# Reshaping a nanobody against a HicB-like antitoxin

The target was a HicB-like antitoxin domain-containing protein from unclassified Desulfobacteraceae: MLQNYPVNIIPDENSTVIACFPDVPEAMTVGTDEANALEWAQDALVVALSSYMDDRRDIPEPSFPEPGQKTVPLPSSFAVKLKIYQTKHHQIIKEAA

The starting binder was a 124-residue nanobody: QVQLQESGGGLVQAGDSLRLSCAASGRTSSIFAMGWFRQAPGKEREFVAGIGWITGLTHYADFVKGRFTISRDNVKNTVYLQMNSLKPEDTAVYYCAAIRLSGYVGSAEWYDYWGQGTQVTVSS

The predicted pose of the binder on its target:
């Protein structure tokens, strides 16, 4: 189910924190600390996945979290929208095949 | 893909308020954040304020010190900068900008789309 994506939290040299998603390379952001970076990371994830839908692409599925990774949940209403999209998208591909 | 149009600039007196608007059009679903930058003559462009498109998270430059407030209207795809207690040193061309997909709201190199700018002049 497309709900929780693993995220890498990486300190940088400017006392800021980078958040990036191995499964969704378009989604990355910077925060002032880990908590701030995770808040912006949720926004980045939603926008990136919305772009996949706009481009009629398959949604990257979340990997199983590796040790040291945190996870970022999708907002509930967006997760529903994404599931509906993915169901219809897979059906269109099967019918065209 | 995204076009940005600023409005609301002008000439005001020190201590006055002014509200800038930036309307986004085109493929606005890809906007991660919008921000305001300014550039005074002979100076480098500097970050003023930014706002996240999904949850409305905000980030302000230190010099703002609560005088400016960024807000948005997602139905109109418009971002506002309310500027209060204006000082002559706030005189600059103000640029609206947008980040596509993801990035860092506080740094200009992450912004993919830029408006043409609106002049704000604050006289003594």
């Amino acid at each position: 189910m497309l709900q929780n994506y693993p995220v890498n939290i990486i300190p940088d040299e400017n006392s800021t924190v980078i958040a990036c998603f191995p499964d969704v390379p378009e989604a990355m952001t910077v925060g002032t600390d880990e908590a701030n970076a995770l808040e912006w990371a949720q926004d980045a994830l939603v926008v990136a996945l919305s772009s996949y839908m706009d481009d009629r692409r398959d949604i990257p599925e979340p990997s199983f979290p590796e040790p040291g990774q945190k996870t970022v949940p999708l907002p509930s209403s967006f997760a529903v929208k994404l599931k509906i999209y993915q169901t219809k998208h897979h059906q269109i591909i099967k019918e065209a095949a | 893909q995204v076009q940005l149009q600023e409005s609301g600039g002008g000439l005001v007196q020190a201590g006055d308020s002014l509200r800038l608007s930036c309307a986004a059009s085109g493929r606005t679903s890809s906007i991660f954040a919008m921000g305001w930058f300014r550039q005074a003559p002979g100076k480098e462009r500097e970050f003023v304020a930014g706002i996240g498109w999904i949850t409305g998270l905000t980030h302000y430059a230190d010099f703002v010190k609560g005088r400016f407030t960024i807000s948005r209207d997602n139905v109109k795809n418009t971002v506002y900068l309310q500027m209060n207690s204006l000082k002559p040193e706030d005189t600059a061309v103000y640029y609206c900008a947008a980040i596509r997909l993801s990035g860092y709201v506080g740094s200009a190199e992450w912004y993919d789309y830029w408006g043409q700018g609106t002049q704000v002049t604050v006289s003594s």

The site combined a helical face of the target, from Glu39 to Asp55, with a loop and strand around Glu26 to Val30. It mixed acidic side chains with the nonpolar Met28, Val30, Trp40, Val46 and Val47. All three binding loops of the nanobody, CDR1, CDR2 and CDR3, reached it.

Numbering is sequential along each chain and follows no antibody scheme. Each swap was made in, and compared with, the best design so far, called the reference. All structures and binding effects here were computed, not measured.

## 1. Serine 30 to phenylalanine

Binder Ser30, in CDR1, only grazed target Val47. The predicted outcome of swapping it for phenylalanine was essentially no change in affinity. The ring rested against target Ser51, apparently too modest a contact to matter, and serine stayed.

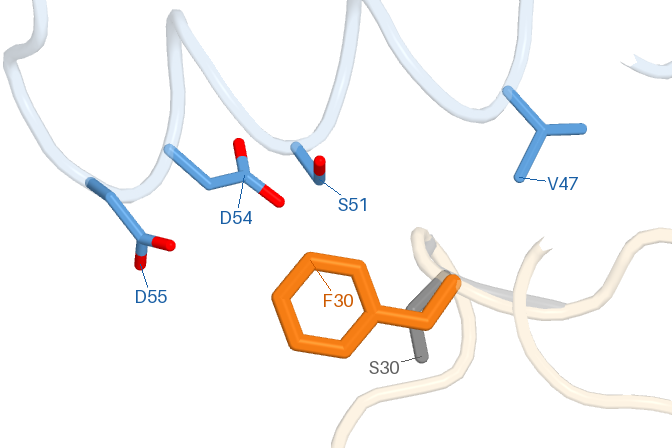
Serine 30 to phenylalanine, with the old side chain gray, the new one orange, and target Val47, Ser51, Asp54 and Asp55 blue. Each close-up shows one of several predicted models, with close polar atoms joined by dashes; some don't hold up in repeat predictions, and the text doesn't count them.

## 2. Isoleucine 54 to glutamate

In CDR2, binder Ile54 lay against target Asp43, Val46 and Val47. Glutamate loosened the binder's modelled hold and was discarded. The new residue could not be placed reliably, but a negative charge would probably suit neither the two valines nor the aspartate.

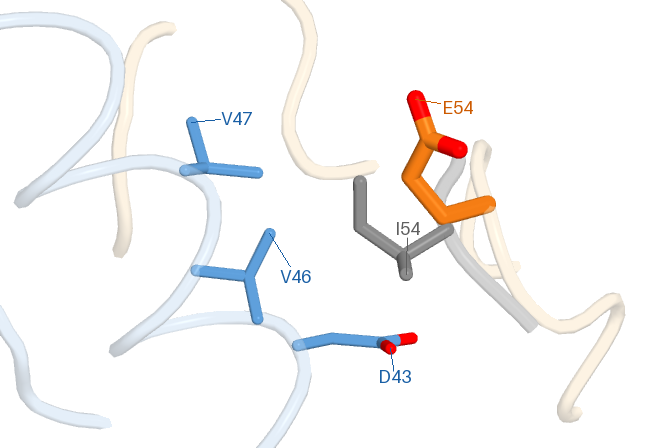
Isoleucine 54 to glutamate, with target Asp43, Val46 and Val47.

## 3. Serine 30 to isoleucine

Binder Ser30, at the fringe of target Val47, became a branched hydrophobic residue. With isoleucine, the binder was expected to bind about as tightly. The contact with Val47 remained marginal, suggesting that little extra surface was buried. The reference stood.

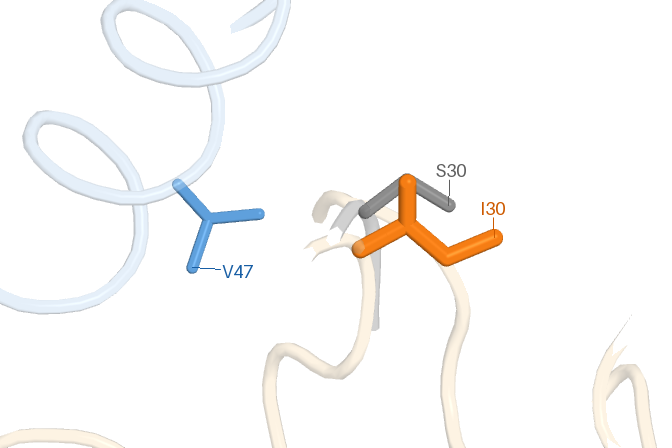
Serine 30 to isoleucine, with target Val47.

## 4. Tryptophan 110 to valine

Binder Trp110, in CDR3, leaned on target Met28. The swap to valine was predicted to hurt binding, so tryptophan was retained. Valine made no lasting contact with the target, probably because it was too short to reach the methionine as the broad indole ring had.

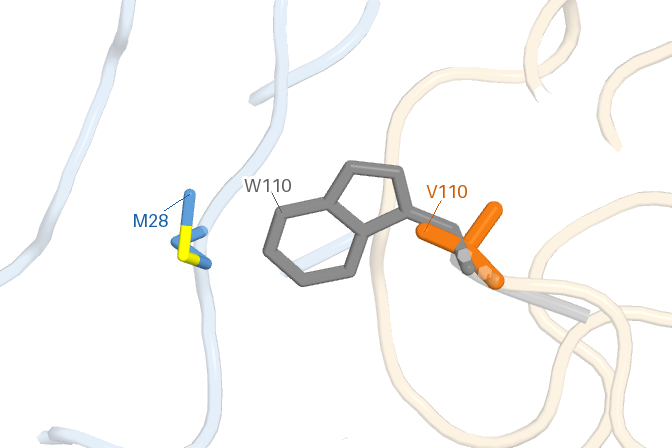
Tryptophan 110 to valine, with target Met28.

## 5. Threonine 55 to glycine

Binder Thr55, in CDR2, sat against target Asp43 and hydrogen-bonded to it through both backbone and side chain. With glycine, computed affinity moved upward, and this design became the reference. Only the backbone bond survived, so the contacts did not explain the gain. Threonine, which branches close to the backbone, may have strained the loop.

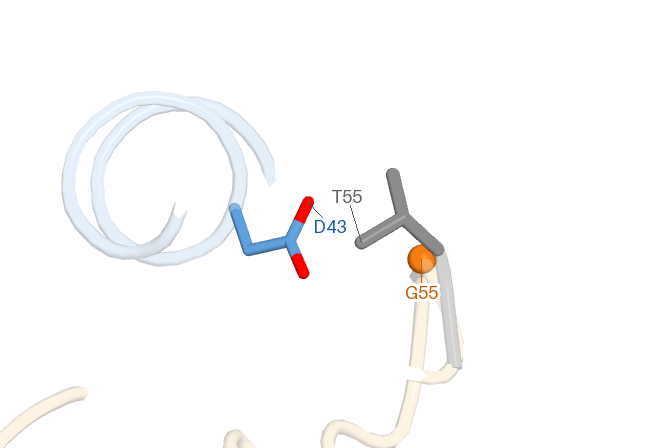
Threonine 55 to glycine, with target Asp43.

## 6. Glycine 55 to arginine

The binder's new Gly55 held target Asp43 by a backbone hydrogen bond. For arginine, the prediction was no appreciable change in affinity, and glycine stayed. Arginine formed a salt bridge with target Asp43, hydrogen-bonded to Gln42 and the Glu39 backbone, and lay along Gln42 and Asp43. The cost of ordering and partly dehydrating a long, charged side chain may have cancelled these gains.

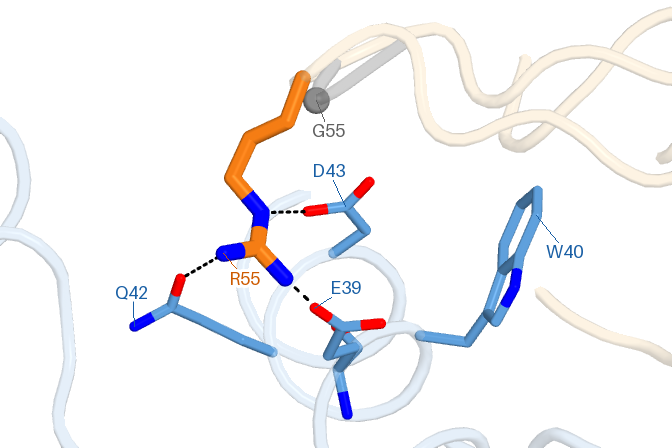
Glycine 55 to arginine, with target Glu39, Trp40, Gln42 and Asp43.

## 7. Glycine 103 to threonine

The backbone of binder Gly103, in CDR3, hydrogen-bonded to the backbone of target Met28 and to target Thr29. Threonine made the predicted hold far looser and was rejected. No dependable placement emerged for it. Such a close approach between backbones plausibly left no room for a side chain, or required a conformation that glycine adopts most easily.

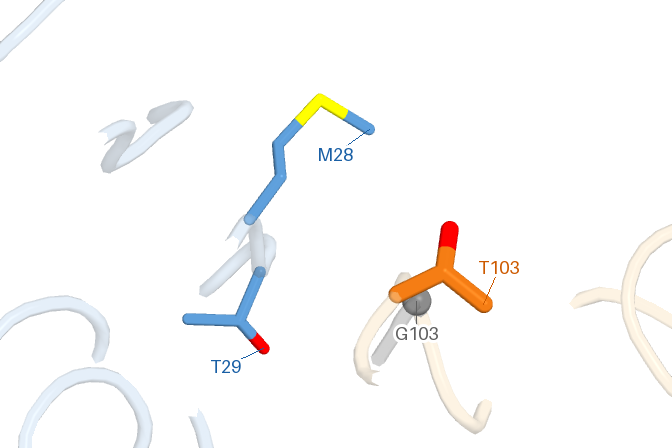
Glycine 103 to threonine, with target Met28 and Thr29.

## 8. Isoleucine 54 to valine

In the current reference, binder Ile54 contacted target Asp43 and Val47. With the shorter valine, binding was expected to be about as tight, and isoleucine remained. Valine nestled against target Asp43 and Val46. Taken with the glutamate trial, this suggested that nonpolar character mattered more here than exact size.

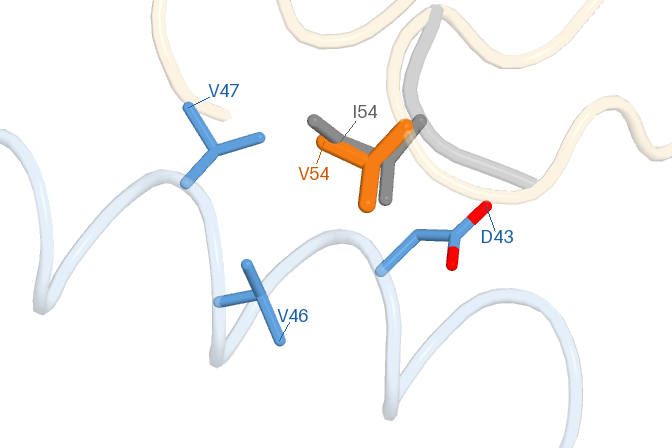
Isoleucine 54 to valine, with target Asp43, Val46 and Val47.

## 9. Serine 102 to glycine

Binder Ser102, in CDR3, hydrogen-bonded to the backbone of target Glu26 and Met28 and pressed against Ala27 and Met28. The swap to glycine helped predicted binding and joined Gly55 in the reference. Glycine merely brushed target Glu26, Met28 and Ala44, so direct contacts did not account for the improvement. Greater backbone freedom may have let CDR3 settle more comfortably.

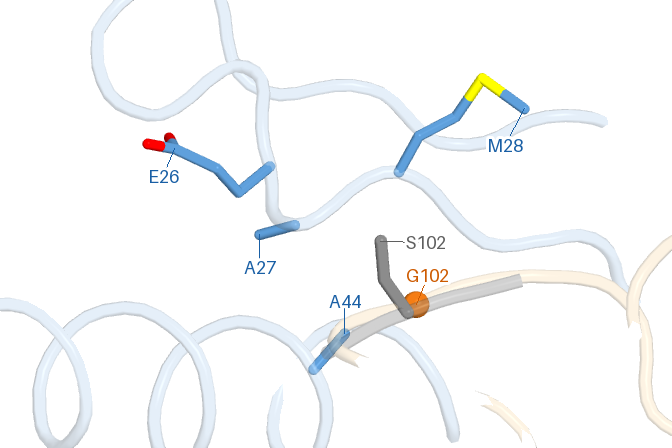
Serine 102 to glycine, with target Glu26, Ala27, Met28 and Ala44.

## 10. Glycine 55 to arginine, with Gly102 present

Binder Gly55, still bonded through its backbone to target Asp43, was again replaced by arginine. Computed affinity hardly moved, and the reference was kept. Arginine once more made a salt bridge with target Asp43 and hydrogen bonds to Gln42 and the Glu39 backbone. The change in CDR3 seemed to leave the balance here undisturbed.

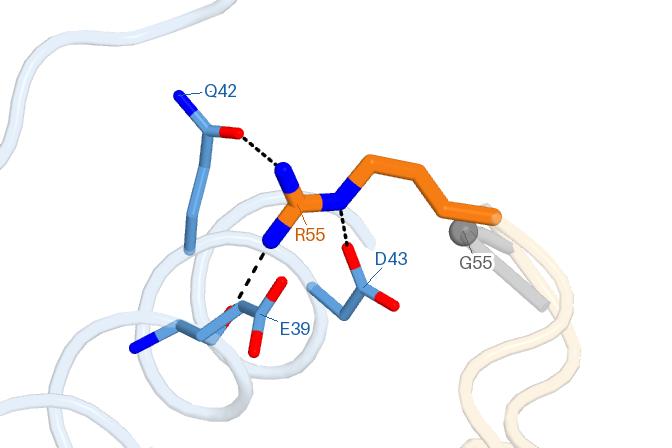
Glycine 55 to arginine, with target Glu39, Gln42 and Asp43.

## 11. Glycine 56 to aspartate

Binder Gly56, in CDR2, had only a faint contact with target Asp43. The predicted outcome with aspartate was a gain of affinity, and the swap was carried forward. Asp56 had no consistent partner on the target, and binder Gly55 lost its backbone hydrogen bond to Asp43. The contacts therefore left the gain unexplained, although an effect on the shape of the loop was possible.

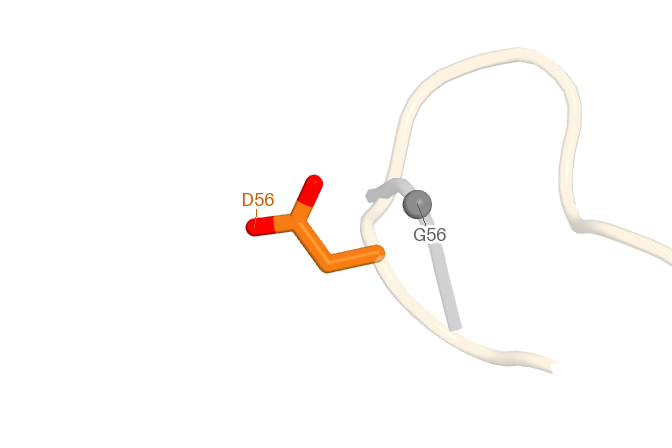
Glycine 56 to aspartate, with no target residue near enough to be drawn.

## 12. Glycine 55 to arginine, with Asp56 present

Next to Asp56, binder Gly55 now only skimmed target Asp43. Arginine left the modelled hold neither clearly tighter nor looser, and was not adopted. It formed the salt bridge with target Asp43 and the bond to the Glu39 backbone, but none to Gln42. Even in this altered loop, added polar contacts apparently repaid no more than their cost.

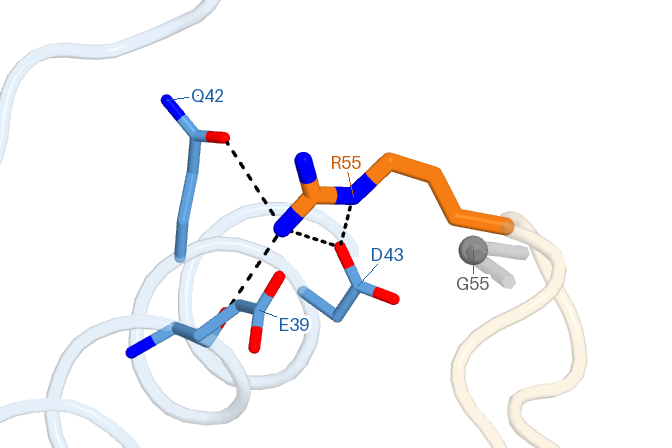
Glycine 55 to arginine, alongside target Glu39, Gln42 and Asp43.

## 13. Serine 30 to glycine

This swap removed the side chain of binder Ser30, which lightly touched target Val47. The binder was expected to bind roughly as tightly, and the reference stood. Glycine kept the light contact, while binder Arg27 lost a hydrogen bond to target Ser51. Neither that bond nor the serine hydroxyl appeared essential.

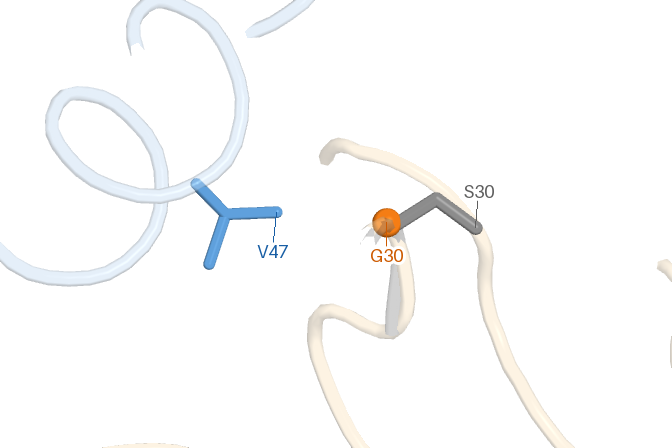
Serine 30 to glycine, with target Val47.

## 14. Isoleucine 51 to phenylalanine

Binder Ile51, in CDR2, scarcely reached target Trp40. Phenylalanine was computed to hurt binding and was dropped. Its contact with Trp40 was equally slight. Elsewhere, binder Gly55 regained its backbone bond to target Asp43, and binder Arg27 lost its bond to target Ser51. These shifts offered no clear explanation, but the larger ring may have disturbed the nanobody's own packing.

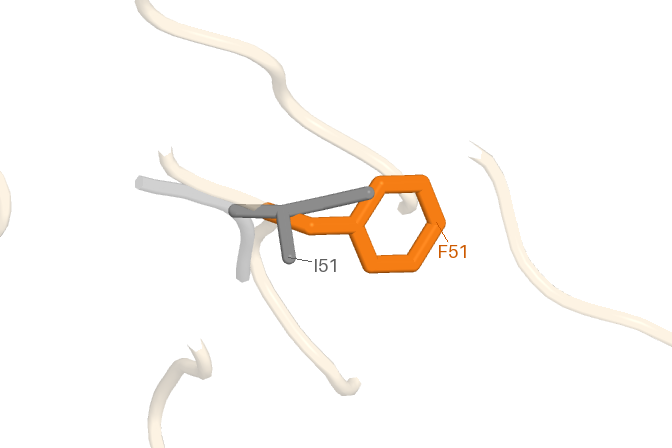
Isoleucine 51 to phenylalanine, with no target residue close enough to appear.

## 15. Serine 29 to threonine

Binder Ser29, in CDR1, hydrogen-bonded to target Asp54. With threonine, predicted affinity stayed about level, and serine was kept. Threonine made the same bond, suggesting that either hydroxyl served and that the extra methyl group added little.

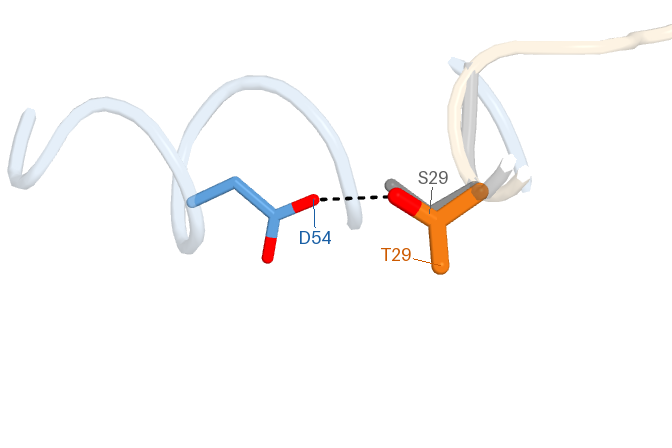
Serine 29 to threonine, with target Asp54.

## 16. Leucine 101 to tryptophan

Binder Leu101, in CDR3, rested on target Glu26. The predicted result of introducing tryptophan was a loss of affinity, so leucine stayed. Tryptophan contacted target Glu26, Ala48 and Ser51 and hydrogen-bonded to Ser51, while binder Arg27 lost its own bond to that serine. The broader contact did not explain the loss, though accommodating the bulky ring may have compromised the surrounding fit.

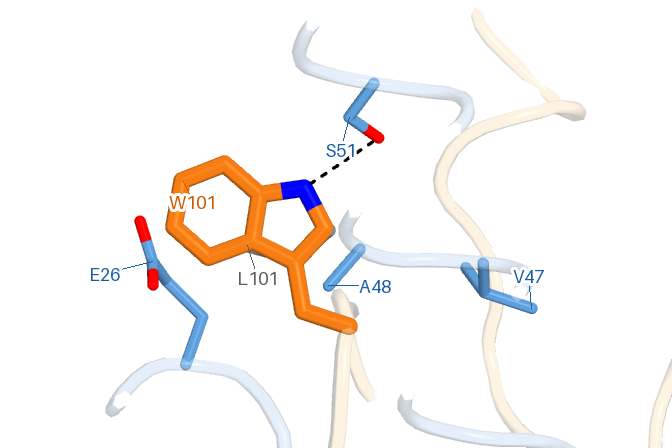
Leucine 101 to tryptophan, with target Glu26, Val47, Ala48 and Ser51.

## 17. Serine 30 to lysine

Binder Ser30, still in glancing contact with target Val47, became a long, positively charged residue. The modelled hold grew looser, and the swap was discarded. Lysine lay against target Ser51 and formed a salt bridge with Asp55, and the bond from binder Arg27 to Ser51 disappeared. Glycine here had lost that bond without evident penalty, so a likelier cause was lysine competing with Arg27, which had paired with target Asp55 from the start.

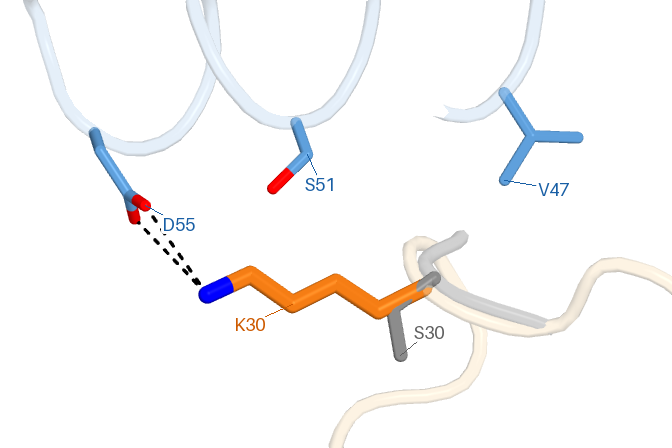
Serine 30 to lysine, with target Val47, Ser51 and Asp55.

## The final design

The best design combined threonine 55 to glycine, glycine 56 to aspartate and serine 102 to glycine. It was predicted to bind far better than the starting nanobody, and its interface was modelled with confidence.

Its sequence was: QVQLQESGGGLVQAGDSLRLSCAASGRTSSIFAMGWFRQAPGKEREFVAGIGWIGDLTHYADFVKGRFTISRDNVKNTVYLQMNSLKPEDTAVYYCAAIRLGGYVGSAEWYDYWGQGTQVTVSS

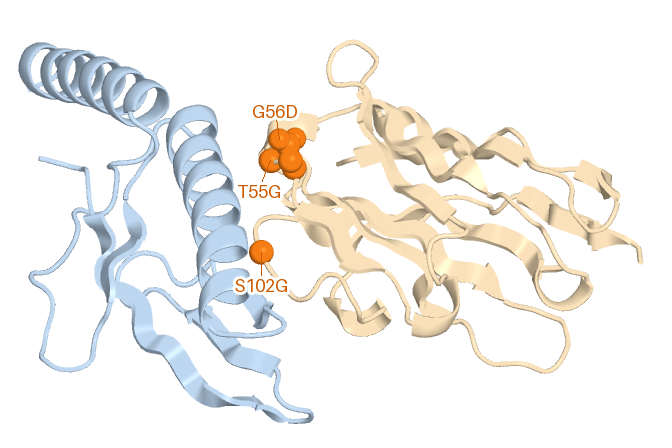
The final complex, with the target pale blue, the binder pale orange and the side chains that differ from the start as orange spheres.

## What this target wants from a binder

At the target's loop and strand, the predictions favored glycines at binder positions 102 and 103, with Gly103 bonded backbone to backbone with target Met28. They also favored the large aromatic Trp110 against that methionine. Binder Tyr104 on target Val30, and binder Phe32, Leu57 and Val105 around target Trp40, supplied further nonpolar packing, although no swap tested them.

Along the helical face, the predictions favored a branched nonpolar residue at binder position 54, and accepted serine or threonine at 29 as a partner for target Asp54. Binder Arg27 supplied the salt bridge to target Asp55. In CDR2, glycine at 55 was preferred to threonine, with arginine adding nothing further, and aspartate at 56 was preferred to glycine.

The predictions argued against glutamate at binder position 54, threonine at 103, a small replacement such as valine at 110, bulky aromatics at 51 and 101, and lysine at the otherwise tolerant position 30. Extra contacts were a poor guide to predicted affinity: none of the retained swaps gave the changed residue a firm new contact, which suggested that the fit of the loops mattered more.